The target is an NTF2 fold domain-containing protein from Pedobacter.

Target sequence: MKKTALLSIMSITMLLLTSCQHSTEQKEWDVSQGYVPDSTTAVQIAQILFVRVYGEKVLEKKPFVATLKNGNVWVVEGTLKEQKGGVPHLEMQKSDGKIIYLIHGK

Starting nanobody, numbered sequentially along the chain: QVQLVESGGGLVQAGGSLRLSCAASGSTLTYILMGWYRQAPGKERELVAAITSAGSTYYADSVKGRFTISRDNAKNTVYLQMNSLKPEDTAVYYCNFEGYDGGVVIGDAEDYWGKGTPVTVSS

Nothing here is measured: all structures and effects on binding are a model's predictions.

## Proline at 102

What should we expect from G102->P, in the binder's CDR3 loop, relative to the starting design?

Prediction: Binding likely improves. Glycine has no lasting contact with the target, whereas the proline's backbone hydrogen-bonds to target Y101. Proline restricts backbone motion, so it may hold the loop in a useful shape. Binder E98 loses its contacts with target G105 and K106, but binder D108 and E110 now meet that lysine, and binder D111 forms a salt bridge with target K84. This variant becomes the parent.

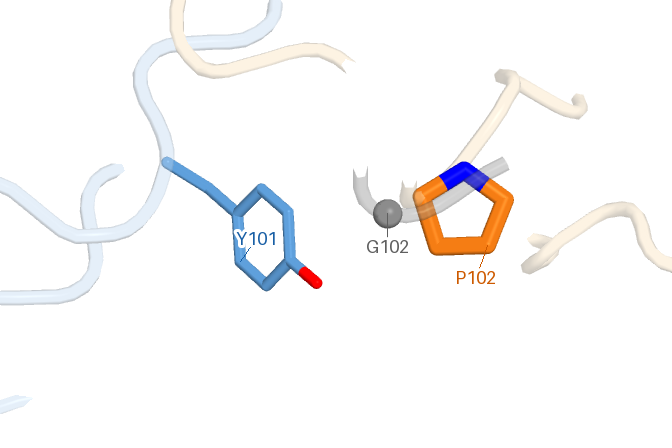
G102->P beside target Y101, with the old residue gray, the new one orange and the target blue. The close-ups each come from a single predicted structure, whose polar contacts are dashed; the description keeps to bonds found in a majority of the models.

## Arginine at 107

Does G107->R, further along CDR3, loosen the parent's hold on the target?

Prediction: Yes, the modelled hold is greatly reduced. Binder G107 hydrogen-bonds through its backbone to target Y54 and pairs with the backbone of target strand residues L102 and H104. Arginine drops the H104 bond, while binder P102 loses its bond to target Y101 and binder E110 its salt bridge to target K106. A large, charged side chain may sit poorly so close to the strand.

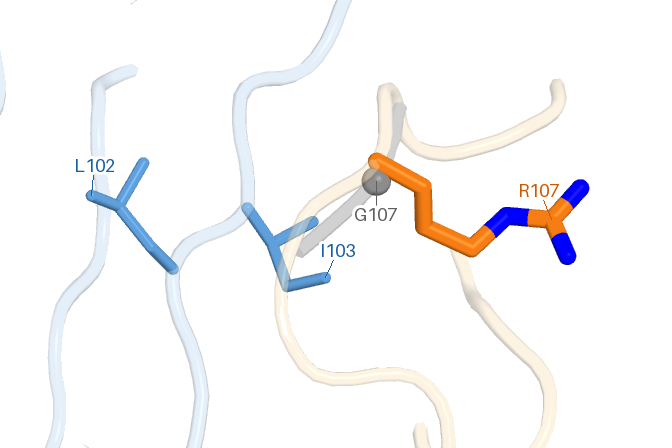
G107->R with target L102 and I103.

## Glutamine at 107

How would you rate G107->Q: helpful, harmful or neutral?

Prediction: Roughly neutral, so glycine stays. Glutamine rests against target I103, but like arginine it gives up the bond to target H104 and binder E110's salt bridge. Those losses alone therefore cannot explain arginine's result.

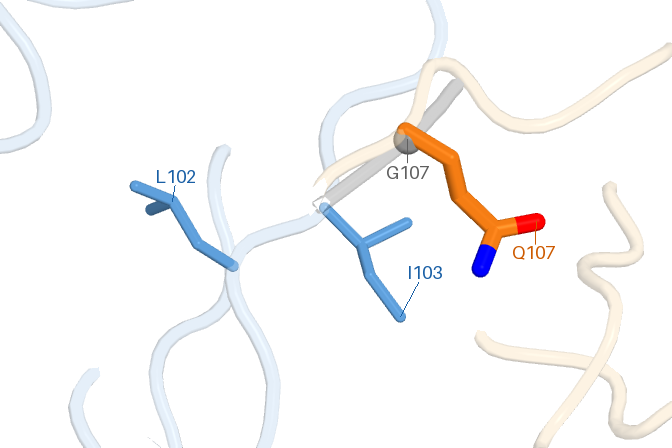
G107->Q with target L102 and I103.

## Positions 96 and 100

How would the CDR3 swaps N96->V and Y100->R change the interaction?

Prediction: They likely make little difference, and neither is kept. Valine gives up only a faint contact with target K84, and arginine lies against target Y101 and I103 as tyrosine does, perhaps using its long hydrocarbon stem. Elsewhere, gains such as binder A109 meeting target I103 may offset losses such as binder P102's hydrogen bond.

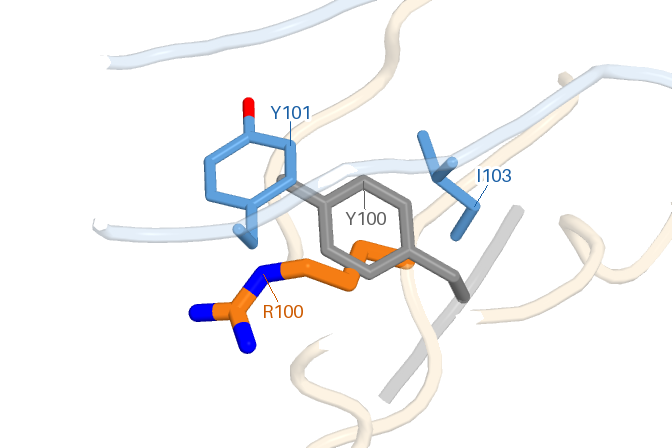
Y100->R with target Y101 and I103.

## Positions 107 and 108

Do G107->S and D108->T, neighbors in CDR3, help or hurt?

Prediction: Neither, and the parent stands. Serine keeps the backbone bonds to target Y54 and L102, though not H104, and threonine touches target K106 as aspartate does. A small, uncharged side chain seems tolerable at binder position 107, at least in this pairing.

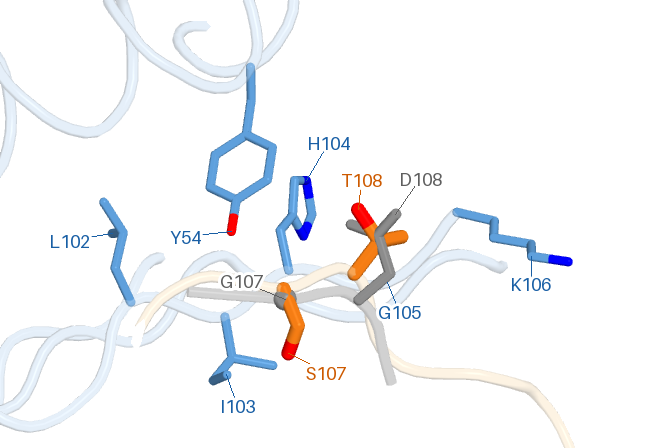
G107->S and D108->T with target Y54 and the stretch from L102 to K106.

## Glutamate at 107

How should G107->E compare with the parent?

Prediction: Binding is likely much impaired. Glutamate makes the same target contacts as glutamine, bonding to Y54 and L102 and touching I103, so these do not explain the gap. Since arginine also fares badly, the cost may lie in shielding a charge of either sign from water.

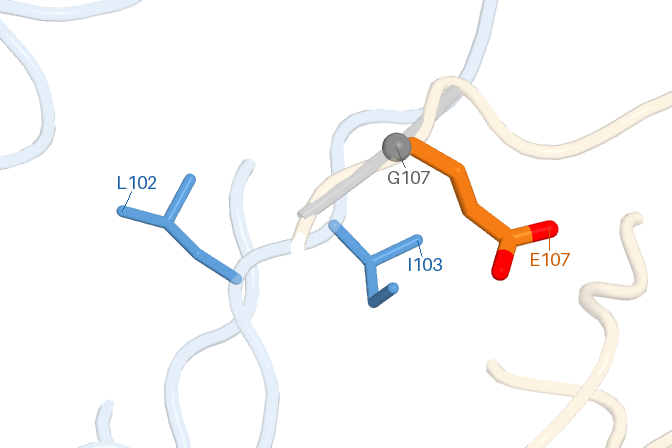
G107->E with target L102 and I103.

## Leucine at 52

Does T52->L, in CDR2, reduce the binder's hold?

Prediction: No, the hold is expected to become firmer. Threonine hydrogen-bonds to target E77 and touches both it and target L80. Leucine gives up the bond, keeps both contacts and reaches target V87, suggesting that covering this hydrophobic patch is worth more. Binder A54 also settles against target T67 and V75, while binder Y37 and D111 let go of target K84. The new parent carries L52 and P102.

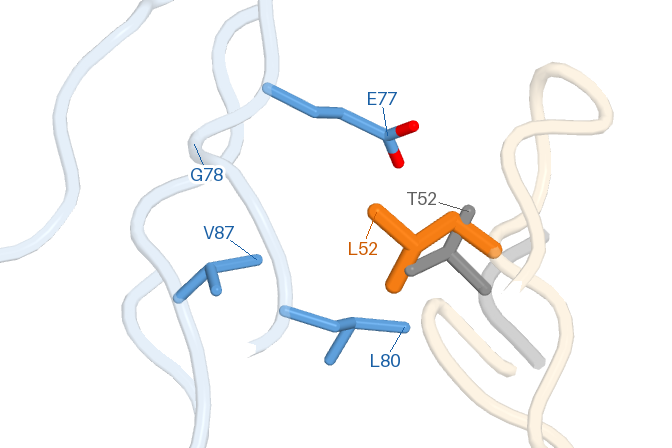
T52->L with target E77, G78, L80 and V87.

## Asparagine at 52

Is L52->N helpful, harmful or neutral?

Prediction: Very harmful. Asparagine restores a hydrogen bond to target E77 but leaves target L80 and V87. The polar bond appears to be a poor trade for that nonpolar packing.

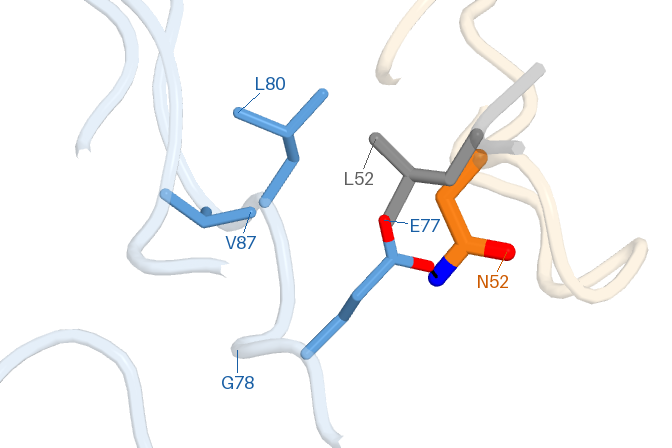
L52->N with target E77, G78, L80 and V87.

## Tyrosine at 52

What would L52->Y do to the interaction?

Prediction: It would likely weaken it greatly. Tyrosine still touches target E77 and V87, but hydrogen-bonds to the backbone of target L80 instead of packing against it. Binder L47 picks up that leucine, while binder Y58 loses both it and target E82. The ring may be too bulky for the surrounding fit.

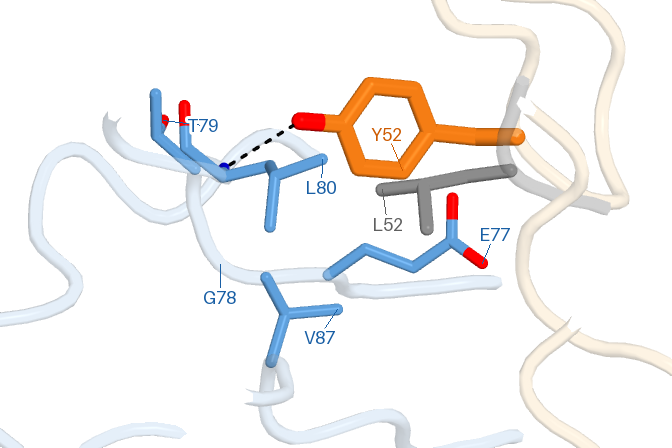
L52->Y with target E77 through L80, and V87.

## Isoleucine at 107

Back in CDR3, does G107->I help or hurt?

Prediction: It hurts badly. The model cannot place this variant reliably, so there are no new contacts to interpret. Isoleucine branches close to the backbone and might obstruct the strand pairing that glycine allows, but that is conjecture.

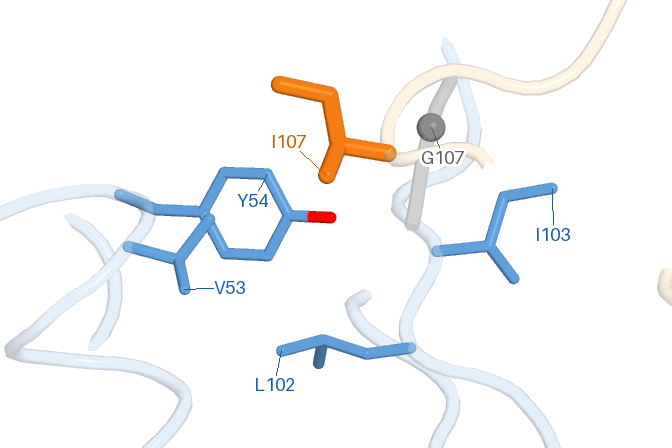
G107->I with target V53, Y54, L102 and I103.

## Arginine at 107 alongside leucine at 52

What should we expect from G107->R now that the parent carries L52?

Prediction: Binding is again likely much impaired. Arginine keeps the backbone bonds to target Y54 and H104, this time losing the one to target L102. In neither parent does it reproduce glycine's full pairing with the strand.

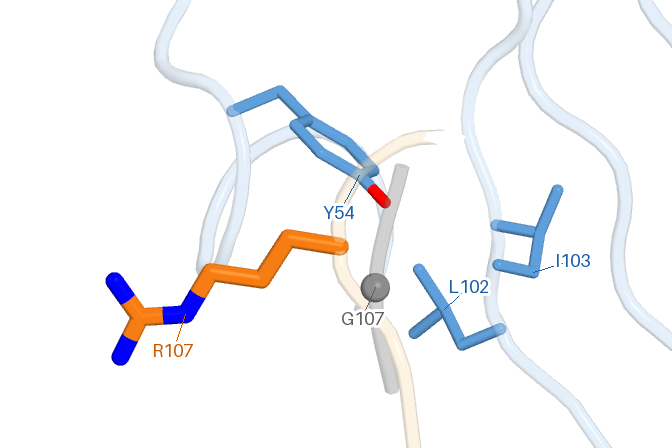
G107->R with target Y54, L102 and I103.

## Positions 58 and 110

Do Y58->H in CDR2 and E110->R in CDR3 loosen the binder's grip?

Prediction: Yes, the modelled grip is weaker. The smaller histidine keeps tyrosine's contact with target L80 but loses target E82. Arginine reverses the charge facing target K106, leaving a glancing contact in place of a salt bridge. Either swap, or both, could be responsible.

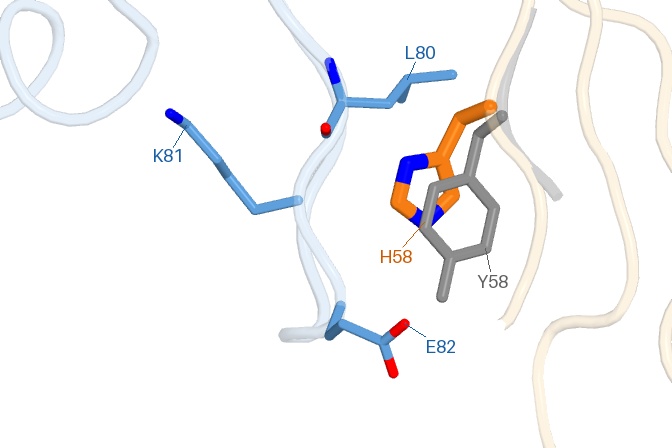
Y58->H with target L80, K81 and E82.

## Glutamate at 54

How does A54->E in CDR2 rate: helpful, harmful or neutral?

Prediction: Harmful. Glutamate touches target T67 and V75 just as alanine does, so local contacts offer no explanation. Repulsion from nearby target E77 may contribute, as may the loss of binder E110's salt bridge to target K106.

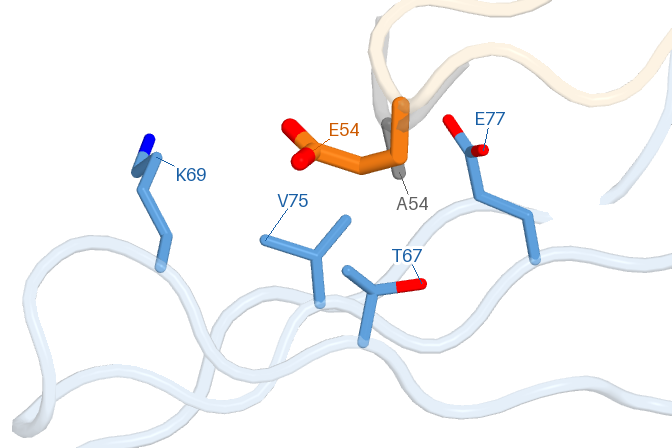
A54->E with target T67, K69, V75 and E77.

## Positions 53 and 58

How would S53->V and Y58->I, both in CDR2, change the interaction?

Prediction: They would likely strengthen it. Serine hydrogen-bonds to target E77; valine bonds to it through the backbone and adds packing against target H89. Isoleucine keeps tyrosine's contacts with target L80 and E82 and adds K81 between them. Binder E98 regains target K106, while binder A54 loses target V75. The branched nonpolar side chains may fit more closely, though neither can be credited alone. Both join the parent.

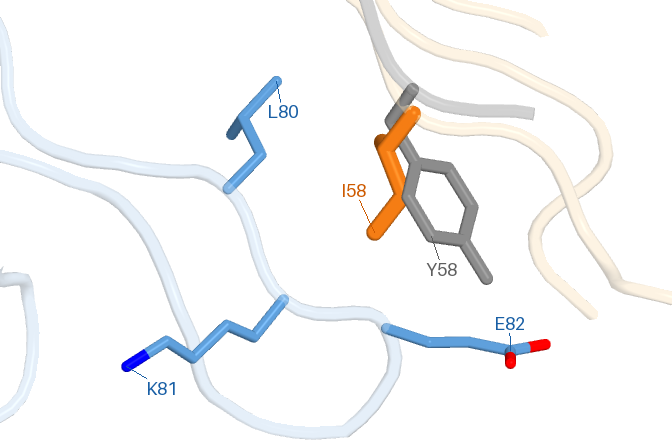
Y58->I with target L80, K81 and E82.

## Leucine at 100, glutamate at 108

Do Y100->L and D108->E in CDR3 help or hurt?

Prediction: They hurt. Leucine keeps target I103 but loses target Y101, which binder P102 also releases. Binder E110's salt bridge goes too, although binder I32 gains target I103. Position 108 of the binder only grazes the target before and after, so the losses around target Y101 are a plausible cause, but the swaps are not tested separately.

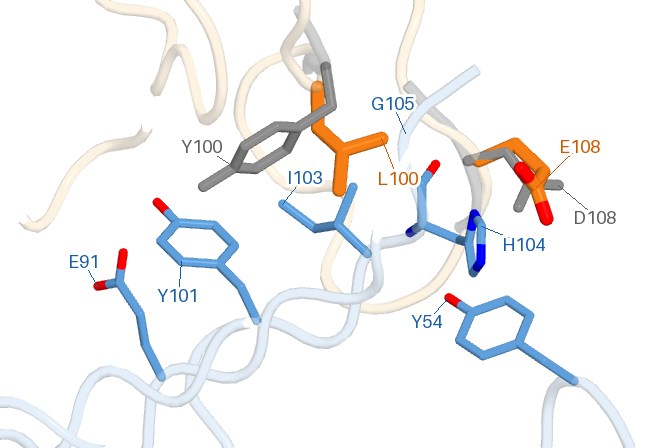
Y100->L and D108->E with target residues including Y54, Y101, I103 and H104.

## Glutamine at 111

How should D111->Q, late in CDR3, compare with the parent?

Prediction: Binding is likely impaired. Both side chains lie against target K106, so the contacts do not account for it. Removing a negative charge beside that lysine may cost electrostatic attraction.

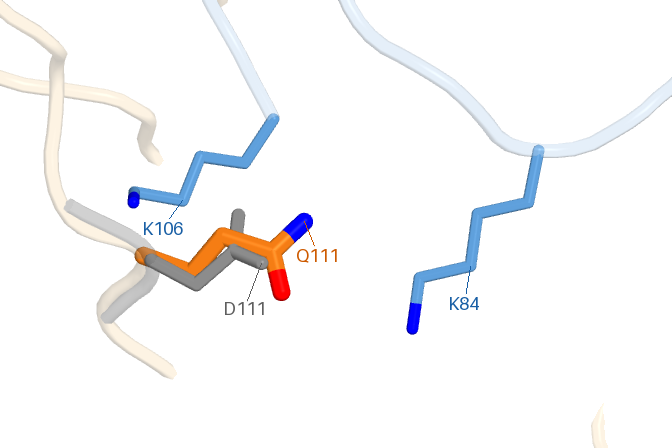
D111->Q with target K84 and K106.

## Tyrosine at 106

Does I106->Y in CDR3 reduce the binder's hold?

Prediction: No, the expected hold is about the same, and isoleucine stays. Tyrosine keeps target L102 and also reaches V53 and Y54 on a target helix. However, the binder's own V53 loses target E77 and H89, and binder P102 no longer rests on target Y101. Gains and losses may cancel.

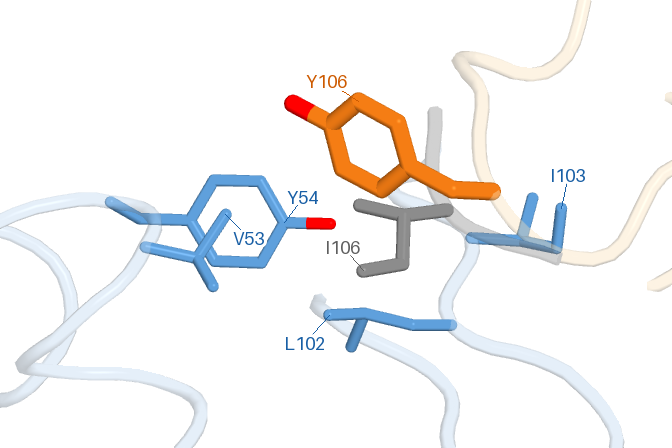
I106->Y with target V53, Y54, L102 and I103.

## Glycine at 52

Would you call L52->G helpful, harmful or neutral?

Prediction: Very harmful. With no side chain, this CDR2 position only brushes target E77 and L80 and misses target V87. Binder A54 also leaves target T67. This supports the view that leucine's value lies in filling the hydrophobic patch.

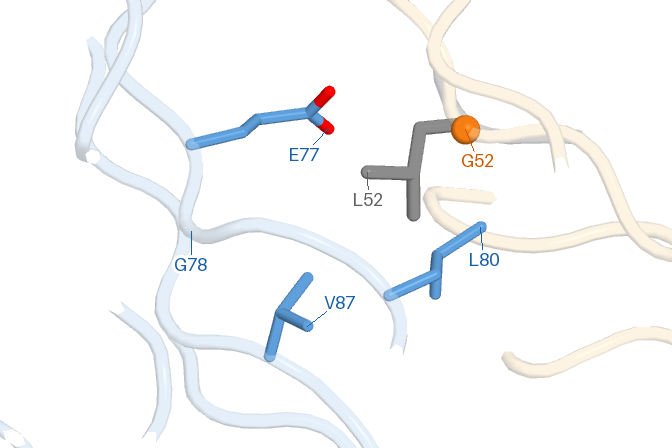
L52->G with target E77, G78, L80 and V87.

## Leucine at 100, serine at 108

What would Y100->L with D108->S do to the interaction?

Prediction: It would likely weaken it greatly. Binder positions 100 and 102 again lose target Y101. Serine, like aspartate, only skims target Y54, I103 and H104. The drop is larger than with glutamate at binder position 108, which hints that negative charge there is useful, though such faint contacts do not show why.

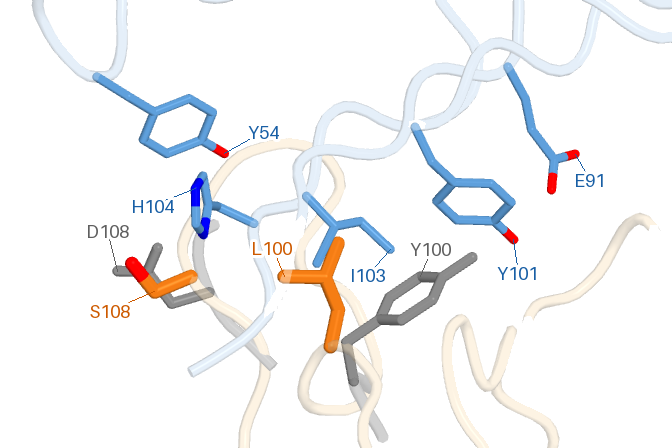
Y100->L and D108->S with target Y54, E91, Y101, I103 and H104.

## What the predictions favor

The best design carries T52->L, S53->V, Y58->I and G102->P. It is predicted to bind far better than the start, with moderate confidence in its modelled interface.

Final sequence: QVQLVESGGGLVQAGGSLRLSCAASGSTLTYILMGWYRQAPGKERELVAAILVAGSTIYADSVKGRFTISRDNAKNTVYLQMNSLKPEDTAVYYCNFEGYDPGVVIGDAEDYWGKGTPVTVSS

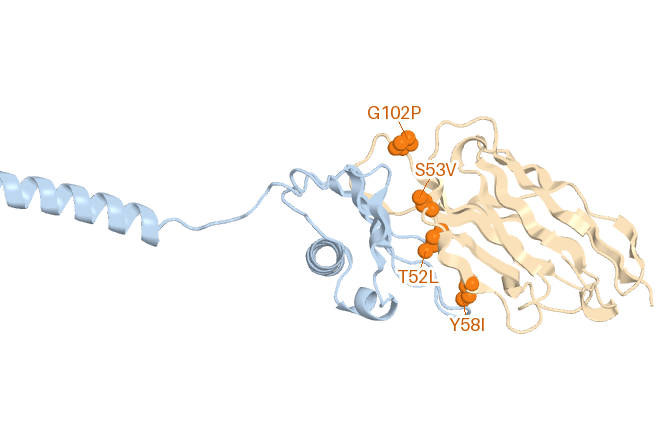
The whole final complex, with the target pale blue, the binder pale orange and side chains that differ from the start as orange spheres.

In CDR2, the predictions favor medium-sized nonpolar side chains. Leucine at binder position 52 covers target L80 and V87, while valine at 53 and isoleucine at 58, favored as a pair, meet target H89 and the target loop from L80 to E82. The binder's backbone can supply the hydrogen bonds to target E77.

In CDR3, they favor backbone pairing of binder V105, G107 and A109 with the target strand at L102 and H104. Of the residues tried at binder position 107, only glycine bonds to both, although glutamine is tolerated, as is serine alongside D108->T. Binder Y100 and P102 engage target Y101, and the acidic binder residues E98, E110 and D111 gather around target K106.

On the binder, the predictions argue against glycine, asparagine or tyrosine at 52, glutamate at 54, and arginine, glutamate or isoleucine at 107. They also disfavor variants that put leucine at 100 or remove negative charge near target K106.